# Shaping a nanobody against a bleomycin resistance protein

A phenylalanine sits in a loop just past the end of a strand in the bleomycin resistance protein from Rhodobacterales. That strand and loop, with a few neighbouring residues, form the site for the nanobody reviewed here.

Target sequence: MRLGRATPILRMFDEGKAREFYVDWLQFKVQFEHRFGANMPLYLGLVRDDLELHLSEHHGDTTPGTRVRLAVDGIHAFYDDIASRRYAFLRPGAPQKQEWGEWDLTLTDPFGNKLTFYENMQ

Starting nanobody: QVQLVESGGGSVQAGGSLRLSCAASGNTLSNYNLGWFRQAPGKEREGVAALFTRIGRTYYADSVKGRFTVSLDNAKNTVYLQMNSLKPEDTALYYCAAAPNGKYVEAMDPSSYDYWGQGTQVTVSA

Computed backbone of the complex, before any changes:
Amino acid sequence: MRLGRATPILRMFDEGKAREFYVDWLQFKVQFEHRFGANMPLYLGLVRDDLELHLSEHHGDTTPGTRVRLAVDGIHAFYDDIASRRYAFLRPGAPQKQEWGEWDLTLTDPFGNKLTFYENMQ
Amino acid sequence: QVQLVESGGGSVQAGGSLRLSCAASGNTLSNYNLGWFRQAPGKEREGVAALFTRIGRTYYADSVKGRFTVSLDNAKNTVYLQMNSLKPEDTALYYCAAAPNGKYVEAMDPSSYDYWGQGTQVTVSA
Repeated sequence: MRLGRATPILRMFDEGKAREFYVDWLQFKVQFEHRFGANMPLYLGLVRDDLELHLSEHHGDTTPGTRVRLAVDGIHAFYDDIASRRYAFLRPGAPQKQEWGEWDLTLTDPFGNKLTFYENMQ
Repeated sequence: QVQLVESGGGSVQAGGSLRLSCAASGNTLSNYNLGWFRQAPGKEREGVAALFTRIGRTYYADSVKGRFTVSLDNAKNTVYLQMNSLKPEDTALYYCAAAPNGKYVEAMDPSSYDYWGQGTQVTVSA
């Protein structure tokens, strides 16, 4: 028996703002999406490389303002990639060297969720 | 392509139960979002229950919430609708429907679904 990857569910409040941040800027692809009916809460499945995360407008699926730590192989290349594109509401800072032996980079999405991308120093 | 065949309809007195089955061929139902719809004479087709198989989320119309349960048996490639505490207003032709998991789906909207069964009649007498 082996436990595998986590799939975080993050709170989303606006589909358009979510797509601008996650799809247009961070280049996640939409894997699936569904809702009960028109103008009802959306559930959105996103993937980039091996990373899968979900966004939910449904009450009770998750709490807003959650932090997730996301492992990256090649964090400086990841920074270069996202910095090469414009996002209207923030510019990313370069990865920061941490005294406990990692590089990390935190992005805050439009809903207050914090994505901490990290890579252990070698 | 998936092909869907409903069964399990029939006549029952109010307060009774029925279990509808929708057997699939040509593809595995776990690759689809699944819906149950019904149409009474002179009325439009309406959504009853849905199962989004990727994450196991279910949706129910308010009129059936608490009485109906949708489920999937992967081994039999069959989706079920367990209908309890049946009422005369549940009388209708019941359809199962499927949409691929990658498609955007509004659970209660018939136009979201690509594949349909031929329907099975449920009649509930007072």

All structures are predicted, and the binding outcomes are computed from them rather than measured. Numbering runs sequentially along each chain and follows no antibody scheme. Every change is made in the binder, on the running best, which at first is the starting nanobody.

## 1. R54K and Y59F

Both positions lie in CDR2. Binder Arg54 hydrogen-bonds to target Gln31, rests on Phe32 and forms a salt bridge with Glu52. Binder Tyr59 lies against target Arg35, Phe36 and His58, and hydrogen-bonds to that histidine.

The sequence containing both changes is predicted to bind more loosely, with no reliable pose. Lysine offers fewer hydrogen-bond donors than arginine and phenylalanine lacks the hydroxyl, so either loss could matter.

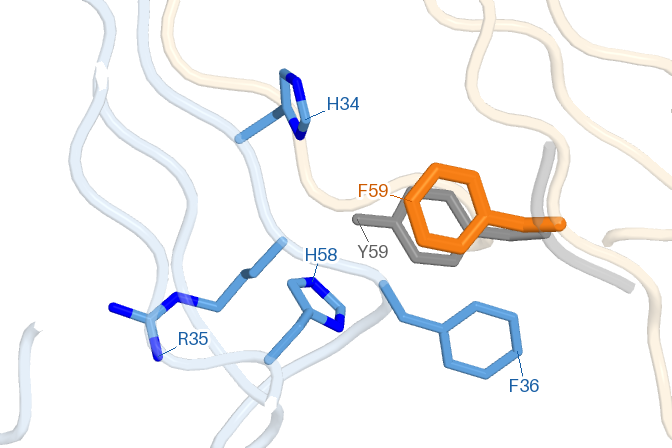
Y59F beside target His34, Arg35, Phe36 and His58, with the old side chain gray, the new one orange and the target's residues blue. The close-ups each come from a single predicted structure, whose polar contacts are dashed; the text goes by what most predictions agree on, which may be fewer bonds.

## 2. Y104W

Binder Tyr104, in CDR3, lies across target Glu33, His34 and Arg35 and hydrogen-bonds to the arginine.

Predicted affinity falls far below the running best. The mutant cannot be placed with confidence, but the larger indole may be hard to fit against the strand.

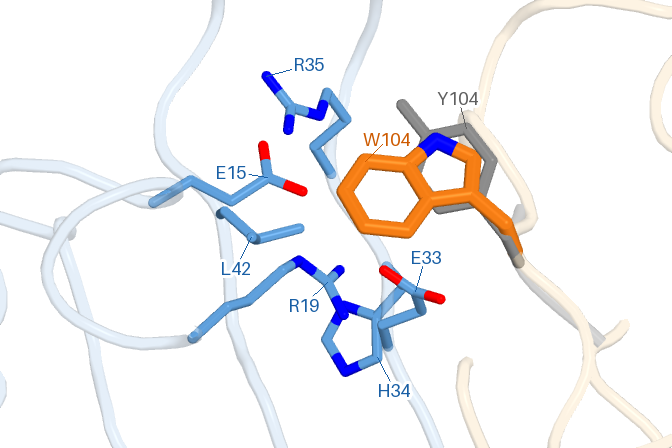
Y104W, laid onto the earlier design's pose, near target Glu33, His34 and Arg35.

## 3. G102Y and Y104G

This mutant moves a tyrosine along CDR3. Binder Gly102 only grazes target Gln31, while Tyr104 covers target Glu33 through Arg35.

If you make these changes, predicted binding drops sharply, and the pose is uncertain. Adding bulk at 102 or removing it at 104 could each disturb the loop.

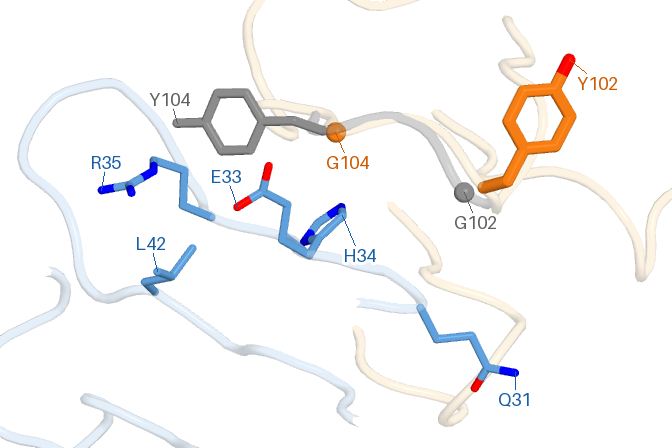
G102Y and Y104G near target Gln31, Glu33, His34 and Arg35.

## 4. Y59W

Tryptophan replaces binder Tyr59, the ring that meets target Arg35, Phe36 and His58.

This sequence is predicted to bind much more loosely, and no trustworthy pose emerges. With its present neighbours, position 59 may be unable to accommodate the wider ring.

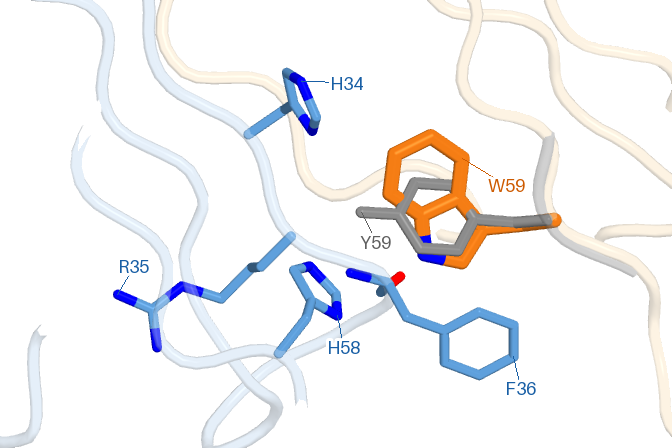
Y59W, laid onto the earlier design's pose, beside target His34, Arg35, Phe36 and His58.

## 5. F52N, R57Q and V105M

In CDR2, Phe52 rests on target His34, and Arg57 touches target His58 and pairs with Asp61. In CDR3, Val105 forms backbone hydrogen bonds with target Glu33 and Arg35.

Computed affinity diminishes versus the running best, and placement is unreliable. The mutant gives up a ring, a positive charge and a strand-favoring branched side chain, and their effects cannot be separated.

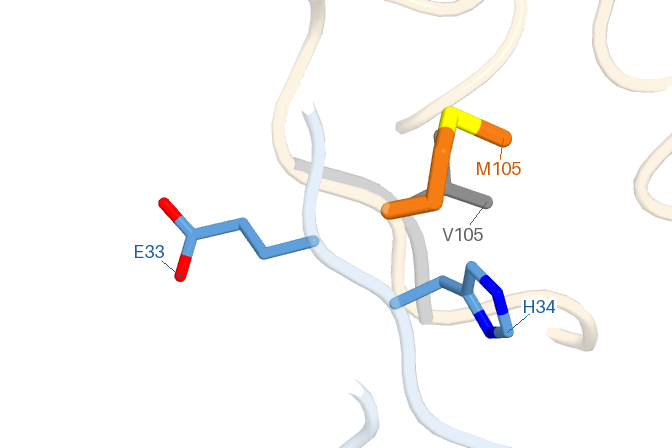
V105M beside target Glu33 and His34.

## 6. F52I and Y104G

Binder Phe52 contacts target His34, and Tyr104 spans target Glu33 through Arg35.

With these changes, predicted binding stays about level, and the running best stands. Ile52 still meets His34, whereas Gly104 only brushes Glu33. Binder Arg57, Tyr59 and Val105 now also touch His34, perhaps compensating. Tyr104 thus looks dispensable here, which casts suspicion on G102Y in mutant 3.

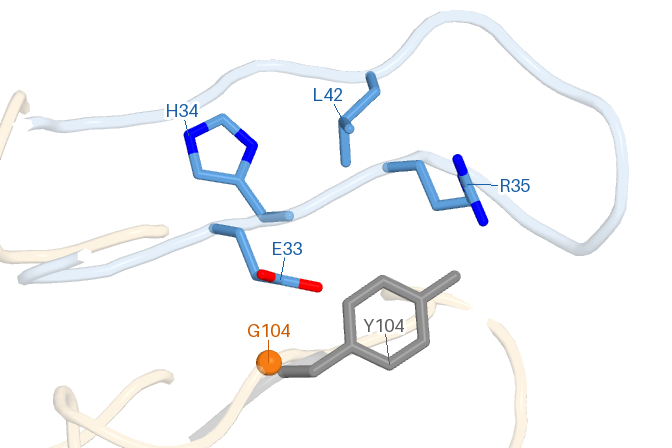
Y104G near target Glu33, His34, Arg35 and Leu42.

## 7. R57N, G102H and Y104K

Binder Arg57 contacts target His58 and Asp61, Gly102 skims target Gln31, and Tyr104 sits along the target strand.

The sequence containing all three is predicted to bind far more loosely, without a dependable pose. Asparagine cannot form the salt bridge, and histidine may crowd a spot suited to glycine, but no change is tested alone.

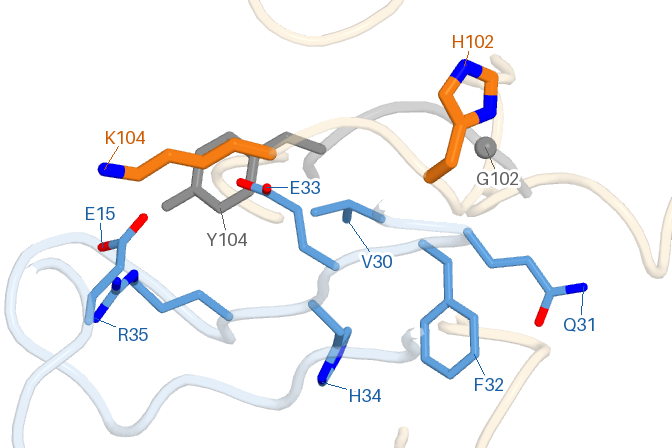
G102H and Y104K beside the target stretch from Val30 to Arg35.

## 8. Y59F, K103S and M108V

Binder Tyr59 touches target Arg35, Phe36 and His58. In CDR3, Lys103 hardly reaches target Glu33, while Met108 leans on target Phe36 and shares a backbone hydrogen bond with it.

Predicted affinity improves, and this mutant becomes the running best. Phe59 keeps only the Phe36 contact, Ser103 remains marginal, and Val108 retains the backbone bond. Binder Phe52 and Arg57 also reach Phe36, so better enclosure of that ring may help, though no single change earns the credit. The hydroxyl at 59 appears expendable, making R54K the likelier problem in mutant 1.

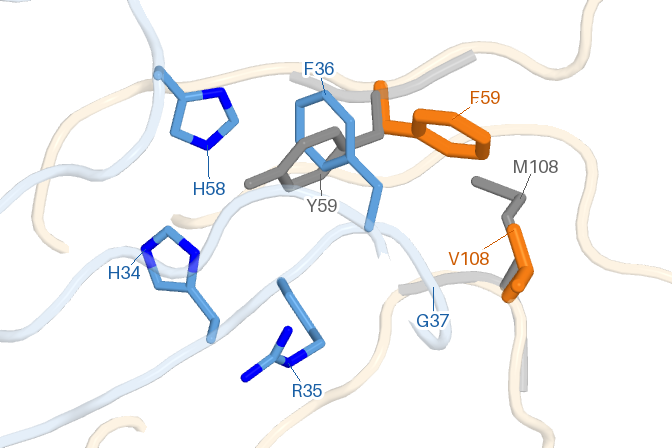
Y59F and M108V around target His34, Arg35, Phe36, Gly37 and His58.

## 9. I55F

Binder Ile55, in CDR2, nestles against target Phe32, His34 and Tyr43.

If you make I55F, predicted binding goes down steeply, and the complex cannot be modelled confidently. A compact aliphatic group probably fits among these rings better than another rigid ring does.

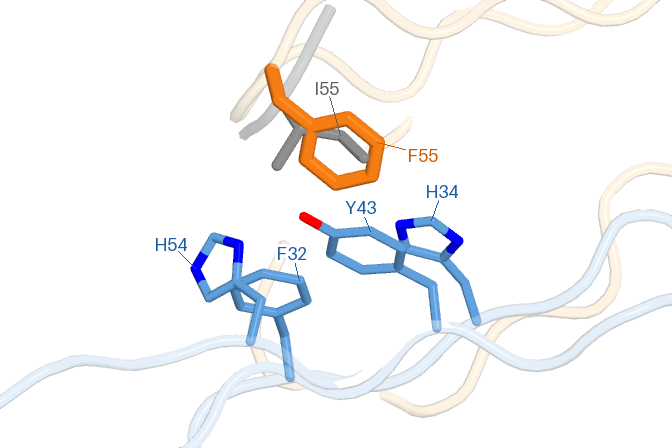
I55F among target Phe32, His34, Tyr43 and His54.

## 10. R57F and V105Q

Binder Arg57 touches target Phe36 and His58 and forms the Asp61 salt bridge. Binder Val105 bonds through its backbone to target Arg35.

This mutant is predicted to bind far more loosely, with its position unresolved. Phenylalanine leaves Asp61 without its charged partner, a plausible cost, although glutamine at 105 may contribute.

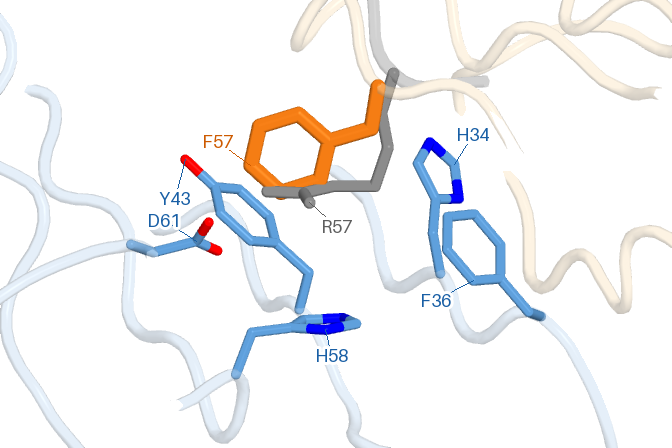
R57F near target His34, Phe36, Tyr43, His58 and Asp61.

## 11. R54T, S103P and Y104F

Binder Arg54 engages target Gln31, Phe32 and Glu52. Binder Ser103 is at the fringe of target Glu33, and Tyr104 lies along the strand, hydrogen-bonded to target Arg35.

Computed affinity is greatly diminished, and no credible pose results. Threonine lacks arginine's reach and charge, while proline constrains the CDR3 backbone. Either could outweigh the lost hydroxyl at 104.

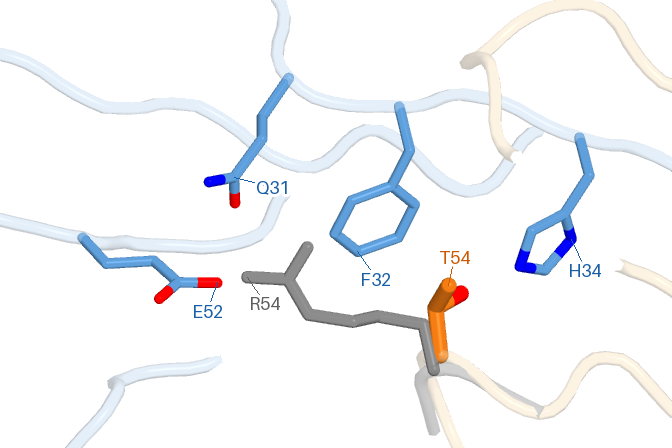
R54T, laid onto the earlier design's pose, near target Gln31, Phe32, His34 and Glu52.

## 12. F52M and Y104K

Binder Phe52 now touches target His34, Arg35 and Phe36, while Tyr104 still covers target Glu33 through Arg35.

With this pair, predicted binding goes up, and both changes join the running best. Met52 contacts only His34 and Lys104 only Glu33. Binder Phe59 gains target His34, Arg35 and His58. Meanwhile, binder Ile55 leaves target Phe32, Arg57 leaves Phe36, and Glu106 loses its hydrogen bond to the target Ala38 backbone.

Flexible methionine may let Phe59 settle, and lysine may suit the acidic Glu33, although no salt bridge appears.

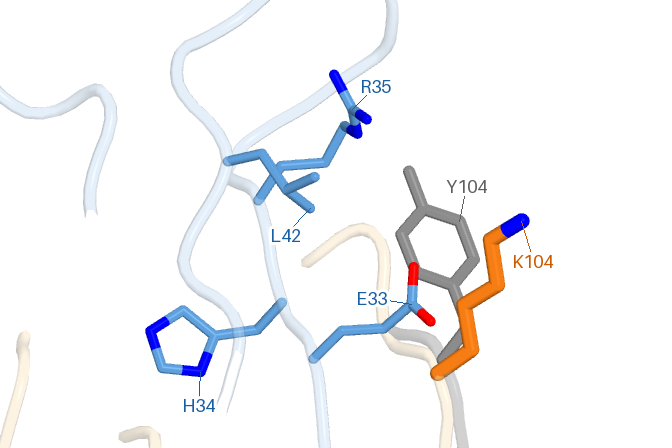
Y104K near target Glu33, His34, Arg35 and Leu42.

## 13. F59W, V105I and E106V

Binder Phe59 touches target His34, Arg35, Phe36 and His58. Binder Val105 pairs with the backbone of target Glu33 and Arg35, and Glu106 rests against Arg35.

The sequence containing these changes is predicted to bind about as tightly, so none is kept. Trp59 meets target Phe36 and Met40, Ile105 keeps the backbone bonds and adds His34, and Val106 touches Gly37. Elsewhere, gains at target Phe36 and Tyr43 accompany losses at Gln31 and His34. Given mutant 4, tolerance for tryptophan at 59 seems to depend on its surroundings.

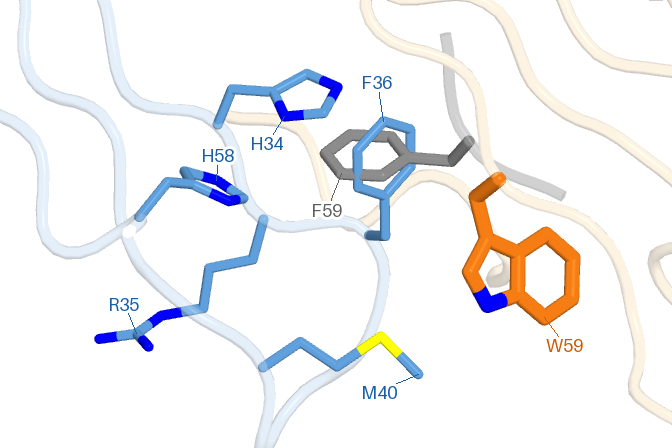
F59W near target His34, Arg35, Phe36, Met40 and His58.

## 14. M52F and V105T

Binder Met52 touches target His34, and Val105 pairs with the target strand.

Predicted affinity slips below the running best. Thr105 preserves the backbone bonds and Phe52 adds target Arg35, but binder Phe59 loses His34 and Arg35. This partly reverses the shift in mutant 12, suggesting that rings at 52 and 59 compete for space. The more polar threonine may also cost something.

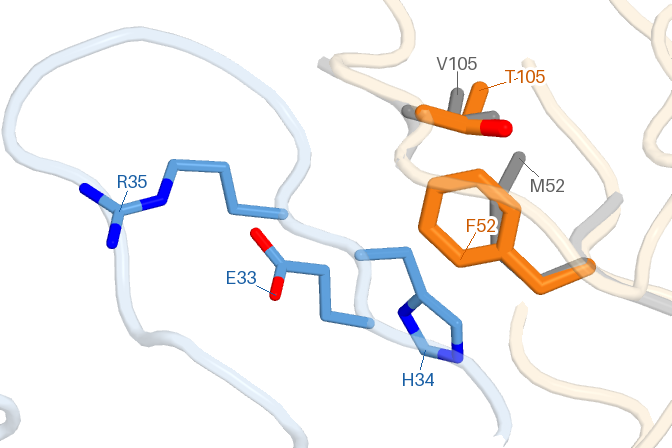
M52F and V105T beside target Glu33, His34 and Arg35.

## 15. M52H and V105W

Again the starting points are binder Met52, on target His34, and Val105, bonded to the backbone of target Glu33 and Arg35.

If you make these changes, predicted binding falls a long way. Yet His52 touches target Phe32 and His34, and Trp105 keeps the backbone bonds while adding His34 and Phe36. Binder Phe59 loses target Arg35 and His58. Crowding is possible, but the contacts do not explain so large a drop.

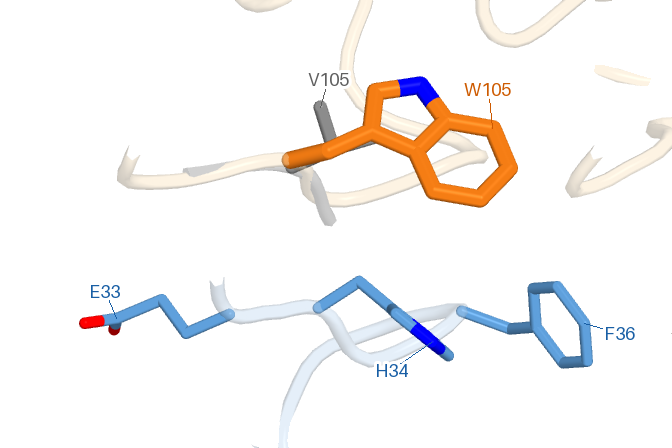
V105W beside target Glu33, His34 and Phe36.

## 16. V108S

Binder Val108 rests against target Phe36 and shares a backbone hydrogen bond with it.

The sequence containing V108S is predicted to bind more tightly and becomes the running best. Ser108 keeps both interactions and adds a side-chain hydrogen bond to the Phe36 backbone. Binder Ala50 gains target Phe36, and Met52 gains Phe32 and Tyr43. Binder Arg54 lets go of target Gln31, Ile55 of His34, and Phe59 of Arg35.

The gain belongs to this one change, probably because a small hydroxyl can satisfy a backbone polar group that valine cannot.

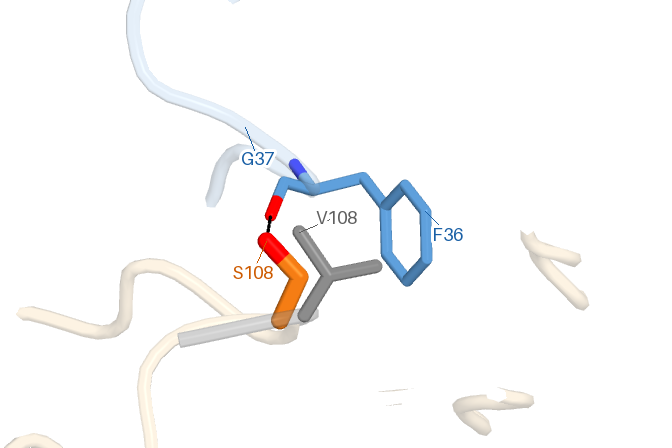
V108S beside target Phe36 and Gly37.

## 17. F59L

Binder Phe59 contacts target His34, Phe36 and His58.

Computed affinity diminishes versus the running best. Leu59 reaches only Phe36, and binder Arg57 loses a hydrogen bond to His58. Binder Arg54 regains target Gln31 and Ala61 meets Phe36, evidently without compensating. Leucine probably lacks the flat surface to span this patch of rings.

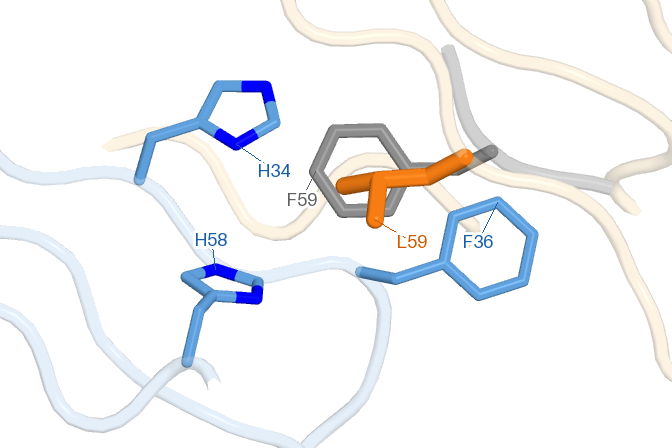
F59L among target His34, Phe36 and His58.

## 18. R57N, V105H and A107N

Binder Arg57 hydrogen-bonds to target His58 and pairs with Asp61. Binder Val105 touches target His34 and, with Ala107, forms backbone bonds along target Glu33, Arg35 and Phe36. Ala107 also lies against the Phe36 residue.

With these changes, predicted binding plunges, and the pose is undetermined. The missing salt bridge and the larger polar groups along the paired backbone are both plausible causes.

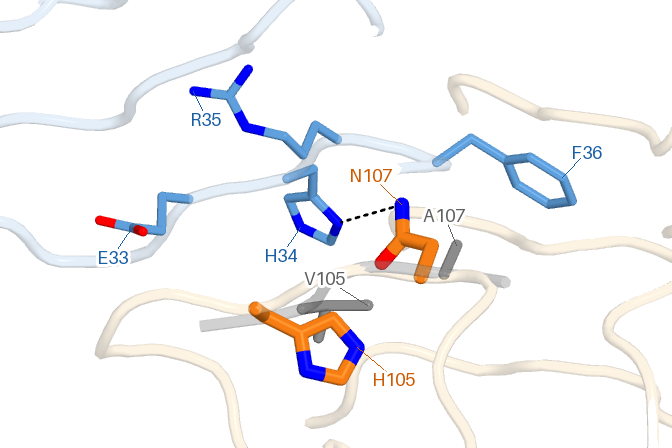
V105H and A107N along target Glu33, His34, Arg35 and Phe36.

## What this target wants

The best design overall is mutant 16, which carries F52M, Y59F, K103S, Y104K and M108S relative to the start. It is predicted to bind far better than the starting nanobody, with moderate confidence in the interface.

Final nanobody: QVQLVESGGGSVQAGGSLRLSCAASGNTLSNYNLGWFRQAPGKEREGVAALMTRIGRTFYADSVKGRFTVSLDNAKNTVYLQMNSLKPEDTALYYCAAAPNGSKVEASDPSSYDYWGQGTQVTVSA

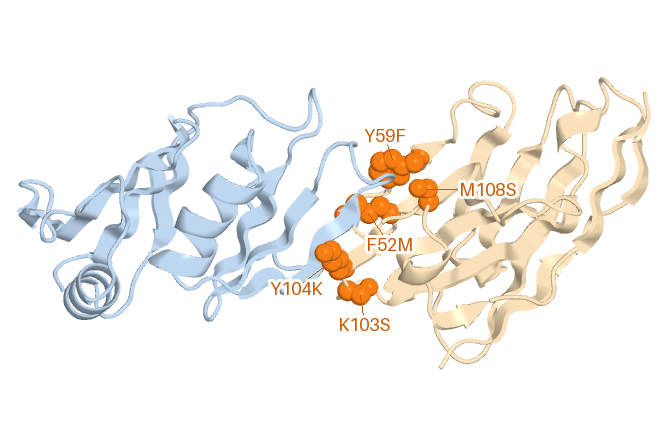
The final complex, with the target pale blue, the binder pale orange and the side chains that differ from the start as orange spheres.

The predictions favor a CDR3 that pairs, backbone to backbone, with target Glu33, Arg35 and Phe36 through binder positions 103, 105, 107 and 108. Serine at 108 is the best-supported single gain. Valine at 105 and alanine at 107 keep this stretch compact, and isoleucine at 105 appears tolerable. Lysine at 104 sits beside target Glu33, though its benefit is not separated from that of Met52.

In CDR2, they favor close-fitting hydrophobic groups against the target's rings: flexible methionine at 52 for Phe32, His34 and Tyr43, isoleucine at 55 for Tyr43, and phenylalanine at 59 for His34, Phe36 and His58. Binder Arg57 supplies the charge for target Asp61, while Arg54 ends up touching only Phe32. Every mutant lacking either arginine fares worse, although each also carries other changes.

The predictions argue against phenylalanine at 55, tryptophan at 104 and leucine at 59, each tested alone. Tryptophan at 59 is risky, as, on weaker evidence, is added bulk at 102 or a ring at 105. What they favor is backbone pairing along the target strand, with side chains just large enough to fit around His34 and Phe36.